# Minibinder variants against an MmcQ/YjbR family protein

The target is an MmcQ/YjbR family DNA-binding protein from Eubacteriales.

Target sequence: MTSKALIEYCLKKAGAYLDYPFGPQLAAVRVGKTKEKKGRIFAQFFVLNGTDVVTFNCDVLSVQFFRGKYPDAVQRAWHVPDAQQNYAFTVAVSSLKDEILFDMADCAYNAAVNKLPKYIRNVLDVCKEGR

Starting binder sequence: GFINFSGIEYEFFPQRKGKILTIFVFADLPEGKRIRVVVKLEDGILEIMAYLMKADNSVVLRKMKVLLQIDDSGKSVEEVVRIALKEIEKQLLN

Backbone model:
Amino acid sequence: MTSKALIEYCLKKAGAYLDYPFGPQLAAVRVGKTKEKKGRIFAQFFVLNGTDVVTFNCDVLSVQFFRGKYPDAVQRAWHVPDAQQNYAFTVAVSSLKDEILFDMADCAYNAAVNKLPKYIRNVLDVCKEGR
Amino acid sequence: GFINFSGIEYEFFPQRKGKILTIFVFADLPEGKRIRVVVKLEDGILEIMAYLMKADNSVVLRKMKVLLQIDDSGKSVEEVVRIALKEIEKQLLN
């Protein structure tokens, strides 16, 4: 699929929004914005050596699982320190079936939401029900 | 590989790196659920990490992380998977 289509999938999730923390070359999808704070990034879309890629921030089990199941497609997370590699991975948007990329995005979104303060999580539950 | 355990067909595949055996285990479950498992075995220490999740939006319903001491001499990959699935059934699927 295209980066545009996968970004649109991510943006359908409750509380998800686009940000450009490093300028237009990297589209970050965040969740959990408040008046005081930006939300947590769960996906970062950019071009790597002419290829559209996404870096997902995720939980340890999911990262290990996706690396293990798709070892030819899933790469080390670009621009992420070695100590943080257990919490992120990079994949080319065209390298896997759509349903696999949706699953990765779902896991990343859920990992980000689980790290949000409870009062923010409660608001997202109401928005999810009202969508 | 495939293994039937308690009426569920699990798929698994091993990965060896040095002394560490890592096994990725997963299955679709009734009622739109899934299980995802990472098992690591090194020097008789078996680490089991597992998620019970909904297939819809991959929501984690329950999770476990357990360390077990086992006698790993002469055990096959399938025998290690059965040990892990027995523990998972007890702690995660009960």

Nothing here is measured in a lab: both the structures and the call on each edit are computed predictions.

## 1. Val37Ala

Here is the call for Val37Ala: predicted binding is up on the starting design. Binder residue 37, in strand 4, only grazes target Phe65, whether it is valine or alanine, so the contacts do not explain the gain. One possibility is that a smaller side chain lets the strand settle more comfortably against the target. The edit is kept, and this variant becomes the incumbent, the best design so far and the base for the next edit.

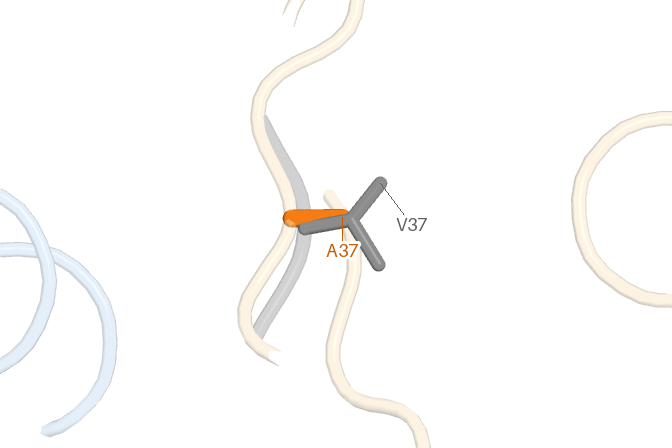
Val37Ala is shown with the old side chain in gray and the new one in orange; target residues, blue in close-ups, are too distant to be drawn here. Dashes in these pictures mark polar contacts in a single prediction; a bond that most other predictions lack is treated as absent in the text.

## 2. Ser58Val

If Ser58Val is made, binding to the target is predicted to be far poorer. From a binder loop, Ser58 hydrogen-bonds to target Asp103 and makes a backbone hydrogen bond to target Asn110. Valine keeps the backbone bond and rests against target Asp106 and Cys107, but it has no hydroxyl to offer Asp103. Binder Asn57 also loses its backbone bond to target Asn110, and binder Arg36 comes away from target Leu61. The added packing seems a poor trade for these links, and Ser58 stays.

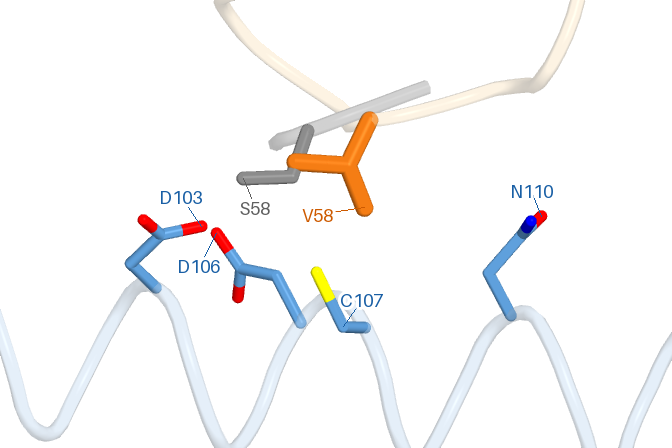
Ser58Val is shown with target Asp103, Asp106, Cys107 and Asn110.

## 3. Arg36Leu

Bearing the Arg36Leu substitution, the binder is predicted to bind the target much less strongly. In strand 4, Arg36 lays its long side chain against target Leu61 and Phe65 and forms a salt bridge with target Asp103. The leucine variant cannot be placed reliably on the target, so its contacts are unknown. Leucine is shorter and uncharged, which suggests that hydrophobic character alone cannot replace arginine's reach and charge. The incumbent stands.

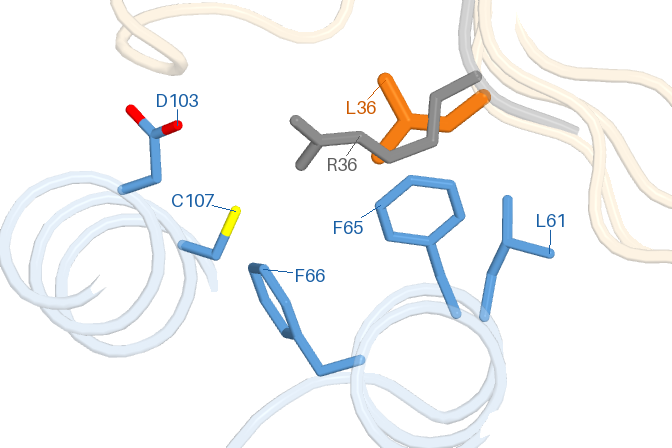
Arg36Leu is shown with target Leu61, Phe65, Phe66, Asp103 and Cys107.

## 4. Ala37Trp

Engineered into the incumbent, Ala37Trp sharply loosens modelled binding. Binder Ala37 makes only glancing contact with target Phe65, and with tryptophan there the prediction yields no trustworthy complex. Alanine now ranks above valine and far above tryptophan. That order points to limited room at this strand 4 position, where a bulky ring might disturb the binder's own packing. Ala37 is retained.

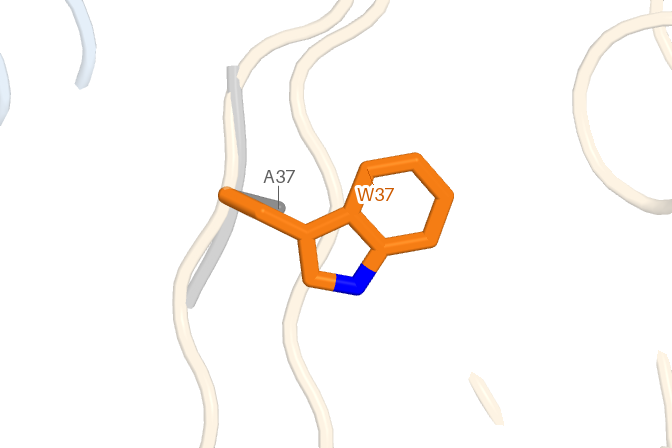
Ala37Trp is shown with no target residue near enough to draw.

## 5. Phe26Ile

Judged against the incumbent, the Phe26Ile variant's predicted hold on the target is far looser. The ring of binder Phe26, in strand 3, lies against target Phe65 and Lys69. No dependable binding arrangement emerges for isoleucine, leaving no new contacts to compare. Its shorter, beta-branched side chain may lack the reach or shape to engage this part of the target helix. The edit is dropped.

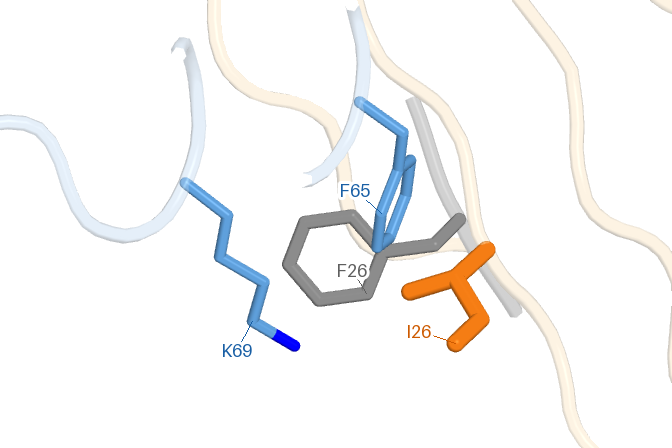
Phe26Ile is shown with target Phe65 and Lys69.

## 6. Leu93Ser

Introduced into the binder, Leu93Ser compromises predicted affinity. Position 93 lies in the binder's helix, near the end of the chain, and neither residue has a lasting contact with the target. Elsewhere, binder Phe13 gains packing against target Lys69, which does not account for the decline. Serine is less hydrophobic and less suited to helices than leucine, so the cost may fall on the binder's fold. Leu93 stays.

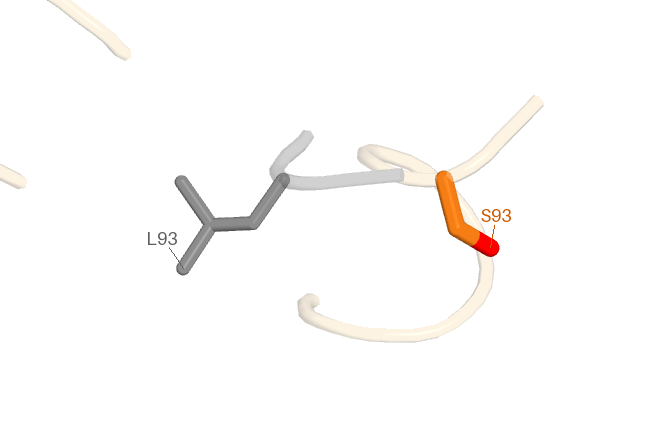
Leu93Ser is shown with the old binder laid onto the new pose and no target residue close enough to draw.

## 7. Phe24Ala

Here is the call for Phe24Ala: predicted binding is up by a large margin. Alanine at this strand 3 position still touches target Phe65 and Gly68, as phenylalanine does. Around it, binder Gln15 gains hydrogen bonds to the backbone of target Arg67 and Gly68, and binder Phe13 gains contact with target Lys69. Binder Lys40 gives up its hydrogen bond to target Gln64.

A plausible reading is that the large ring holds the binder's sheet away from the target helix, while a methyl group lets neighboring strand 2 draw closer. Phe24Ala joins Val37Ala in the new incumbent.

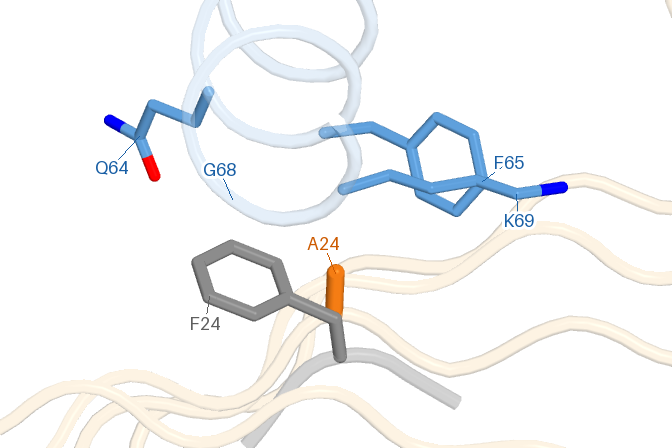
Phe24Ala is shown with target Gln64, Phe65, Gly68 and Lys69.

## 8. Tyr51Arg

If Tyr51Arg is made, binding to the target is expected to be poorer. Binder Tyr51, in strand 5, hydrogen-bonds to target Asp59 and presses against both that residue and target Leu61. Arginine makes a salt bridge with Asp59 and keeps the Leu61 contact, but loses the packing against Asp59. A rigid ring with a polar tip appears to suit this site better than a flexible chain, even one with a complementary charge. The incumbent keeps Tyr51.

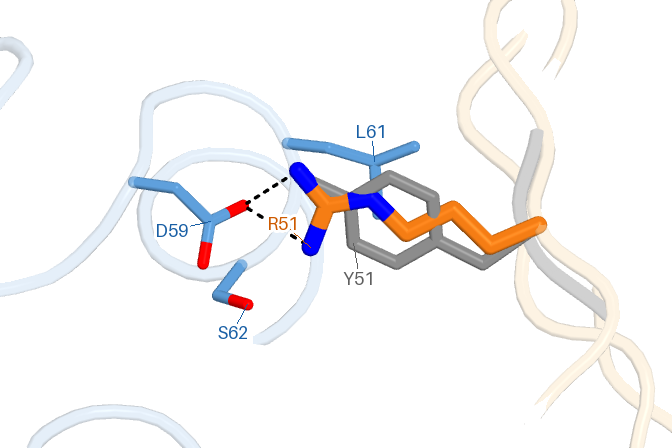
Tyr51Arg is shown with target Asp59, Leu61 and Ser62.

## 9. Gln15Ser

Bearing the Gln15Ser substitution, the binder is predicted to bind with about the same strength. Gln15 reaches from strand 2 to the backbone of target Arg67 and Gly68, whereas the shorter serine makes no persistent target contact. Meanwhile, binder Lys40 recovers its hydrogen bond to target Gln64. Either that bond offsets the loss, or the glutamine's bonds contribute little. With no clear gain, the edit is not carried forward.

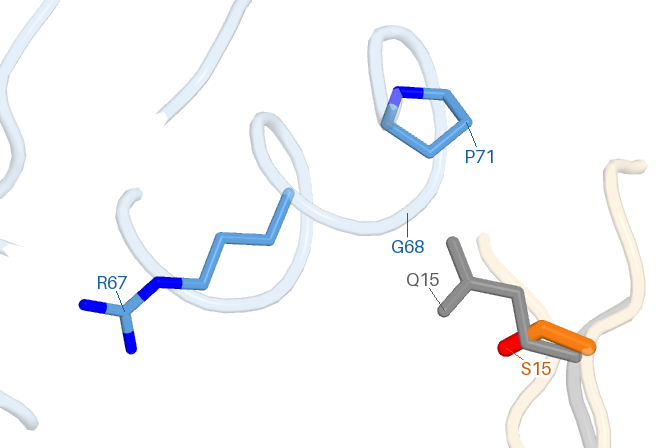
Gln15Ser is shown with target Arg67, Gly68 and Pro71.

## 10. Phe26Glu

Engineered into the incumbent, Phe26Glu tightens predicted binding. By this step, binder Phe26 in strand 3 leans only on target Phe65. Glutamate preserves that contact and adds a salt bridge with target Lys69. There are apparent costs: its negative charge sits near target Asp103, and binder Arg34 loses a salt bridge to that same aspartate.

The pairing with Lys69 probably outweighs both. Like phenylalanine and unlike isoleucine, glutamate is unbranched at its beta carbon, which may help it lie along Phe65 while reaching the lysine. This variant becomes the incumbent.

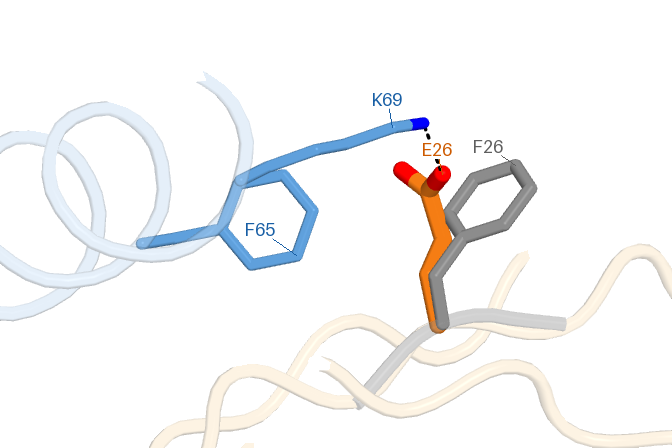
Phe26Glu is shown with target Phe65 and Lys69.

## 11. Glu87Leu

Judged against the incumbent, the Glu87Leu variant's modelled hold is neither clearly firmer nor clearly looser. Position 87 sits in the binder's helix and has no consistent contact with the target before or after the edit. Both residues are comfortable in helices, which may be why exchanging a charge for a hydrophobic group matters little here. Glu87 stays.

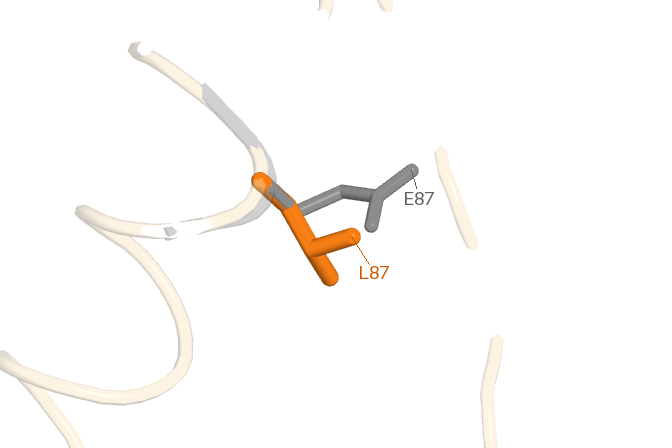
Glu87Leu is shown with no target residue within drawing range.

## 12. Ala50Gly

Introduced into the binder, Ala50Gly leaves computed affinity roughly conserved. In strand 5, both alanine and glycine just brush target Leu61. The methyl group seems to add little to the interface, in contrast to the side chain of its binder neighbor Tyr51. The incumbent is unchanged.

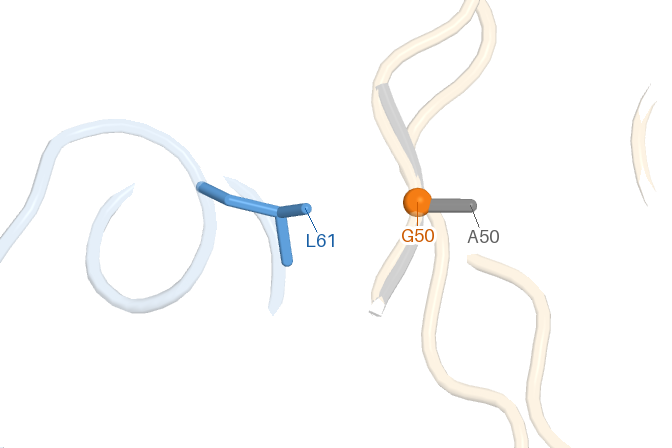
Ala50Gly is shown with target Leu61.

## 13. Asn57Gln

Here is the call for Asn57Gln: predicted binding is essentially flat. This binder loop residue makes a backbone hydrogen bond to target Asn110 in both versions. Because the link runs through the main chain, lengthening the side chain by one methylene presumably has little bearing on it. Asn57 is retained.

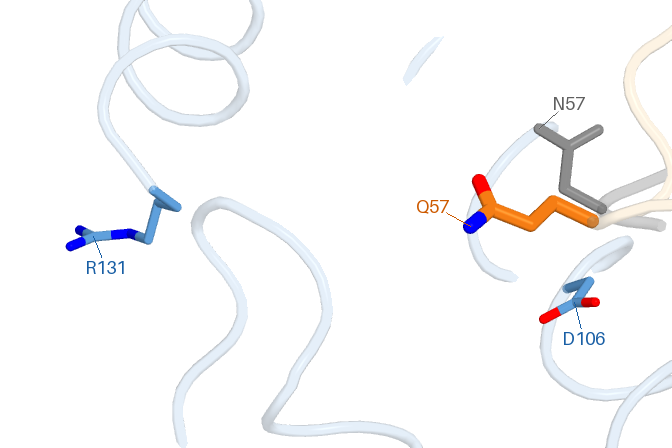
Asn57Gln is shown with target Asp106 and Arg131.

## 14. Ser58Asn

If Ser58Asn is made, binding to the target is expected to be comparable. Asparagine keeps both of serine's links from this loop, the hydrogen bond to target Asp103 and the backbone bond to target Asn110. It adds a bond to the backbone of Asp103 and packing against target Asp106 and Cys107, while binder Arg36 loses touch with target Leu61.

Valine packs against the same two residues in step 2 and fares badly, so preserving the loop's hydrogen bonds looks like the important difference. The extra contacts bring no clear benefit, and Ser58 stays.

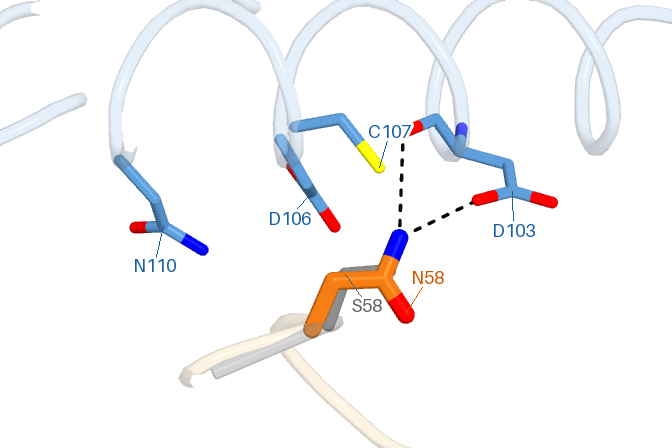
Ser58Asn is shown with target Asp103, Asp106, Cys107 and Asn110.

## 15. Arg36Tyr

Bearing the Arg36Tyr substitution, the binder is predicted to bind less strongly. In the incumbent, Arg36 stretches from strand 4 across target Leu61, Phe65 and Phe66 and pairs with target Asp103. With tyrosine, the binder docks differently, and the ring meets target Phe65, Gly68 and Lys69, with no salt bridge. The shift suggests that arginine helps set the binder's position on the target. The edit is dropped.

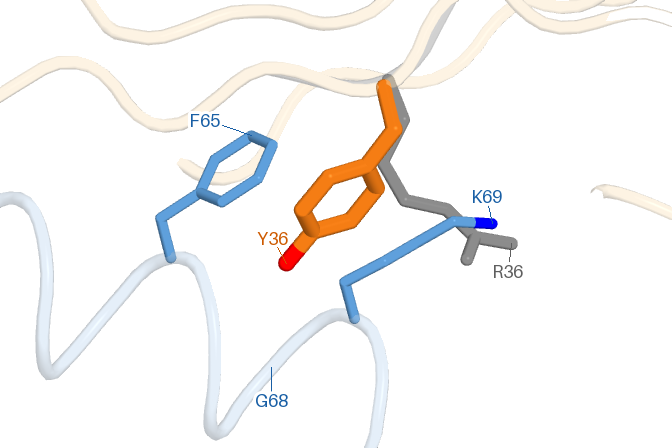
Arg36Tyr is shown with target Phe65, Gly68 and Lys69, with the old binder laid onto the new pose.

## 16. Arg36Ile

Engineered into the incumbent, Arg36Ile loosens predicted binding. Isoleucine retains only the contact with target Phe65, giving up target Leu61, Phe66 and the salt bridge to Asp103. Elsewhere, binder Glu26 gains packing against target Lys69 and is no longer close to the like charge of Asp103, and binder Ser58 comes against target Asp106. These adjustments apparently cannot make up for arginine's length and charge. The incumbent keeps Arg36.

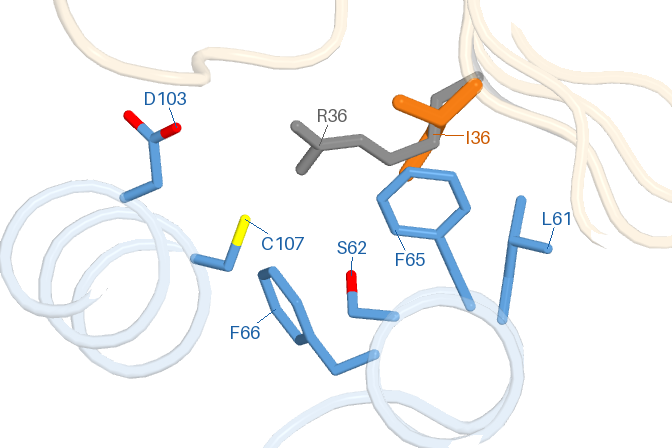
Arg36Ile is shown with target Leu61, Ser62, Phe65, Phe66, Asp103 and Cys107.

## The final design

The top-ranked variant is the incumbent from step 10, Phe24Ala+Phe26Glu+Val37Ala. It is predicted to bind far better than the starting design, and its interface is modelled with confidence.

Final binder sequence: GFINFSGIEYEFFPQRKGKILTIAVEADLPEGKRIRAVVKLEDGILEIMAYLMKADNSVVLRKMKVLLQIDDSGKSVEEVVRIALKEIEKQLLN

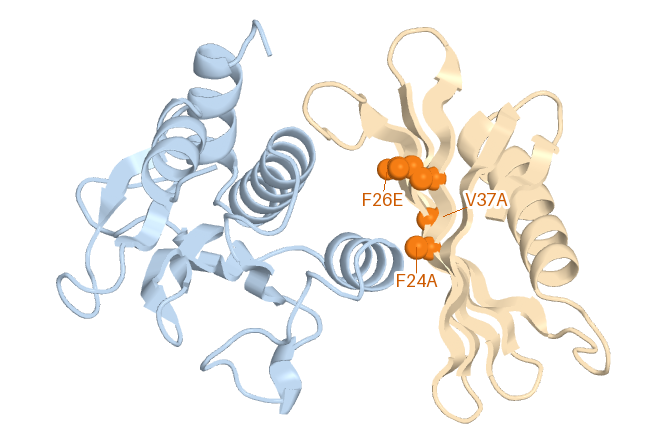
The whole final complex is shown with the target in pale blue, the binder in pale orange and the side chains that differ from the start as orange spheres.

## What this target wants from a binder

The predictions favor a sheet that covers the target's helical patch around Leu61 and Phe65, with polar partners for the surrounding Asp59, Lys69, Asp103 and Asn110. At binder position 36 they favor arginine, which combines long-reaching packing with a salt bridge to target Asp103. Leucine, isoleucine and tyrosine all fall short there.

Elsewhere on the binder's sheet, they favor small side chains at 24 and 37, glutamate at 26 to touch target Phe65 and pair with target Lys69, and tyrosine over arginine at 51, beside target Asp59 and Leu61. Binder Phe13, Val38 and Met49 complete the modelled packing, though none is varied here. In the binder's loop, position 58 does best with a compact polar residue, serine or asparagine, that bonds to target Asp103 while the backbone links to target Asn110 stay intact.

The substitutions tried at binder positions 15, 50, 57 and 87 make little predicted difference. The predictions argue against bulky rings at 24 and 37, beta-branched hydrophobic residues at 26 and 58, and loss of the arginine at 36. They also disfavor serine in place of binder Leu93, even though that position makes no lasting contact with the target.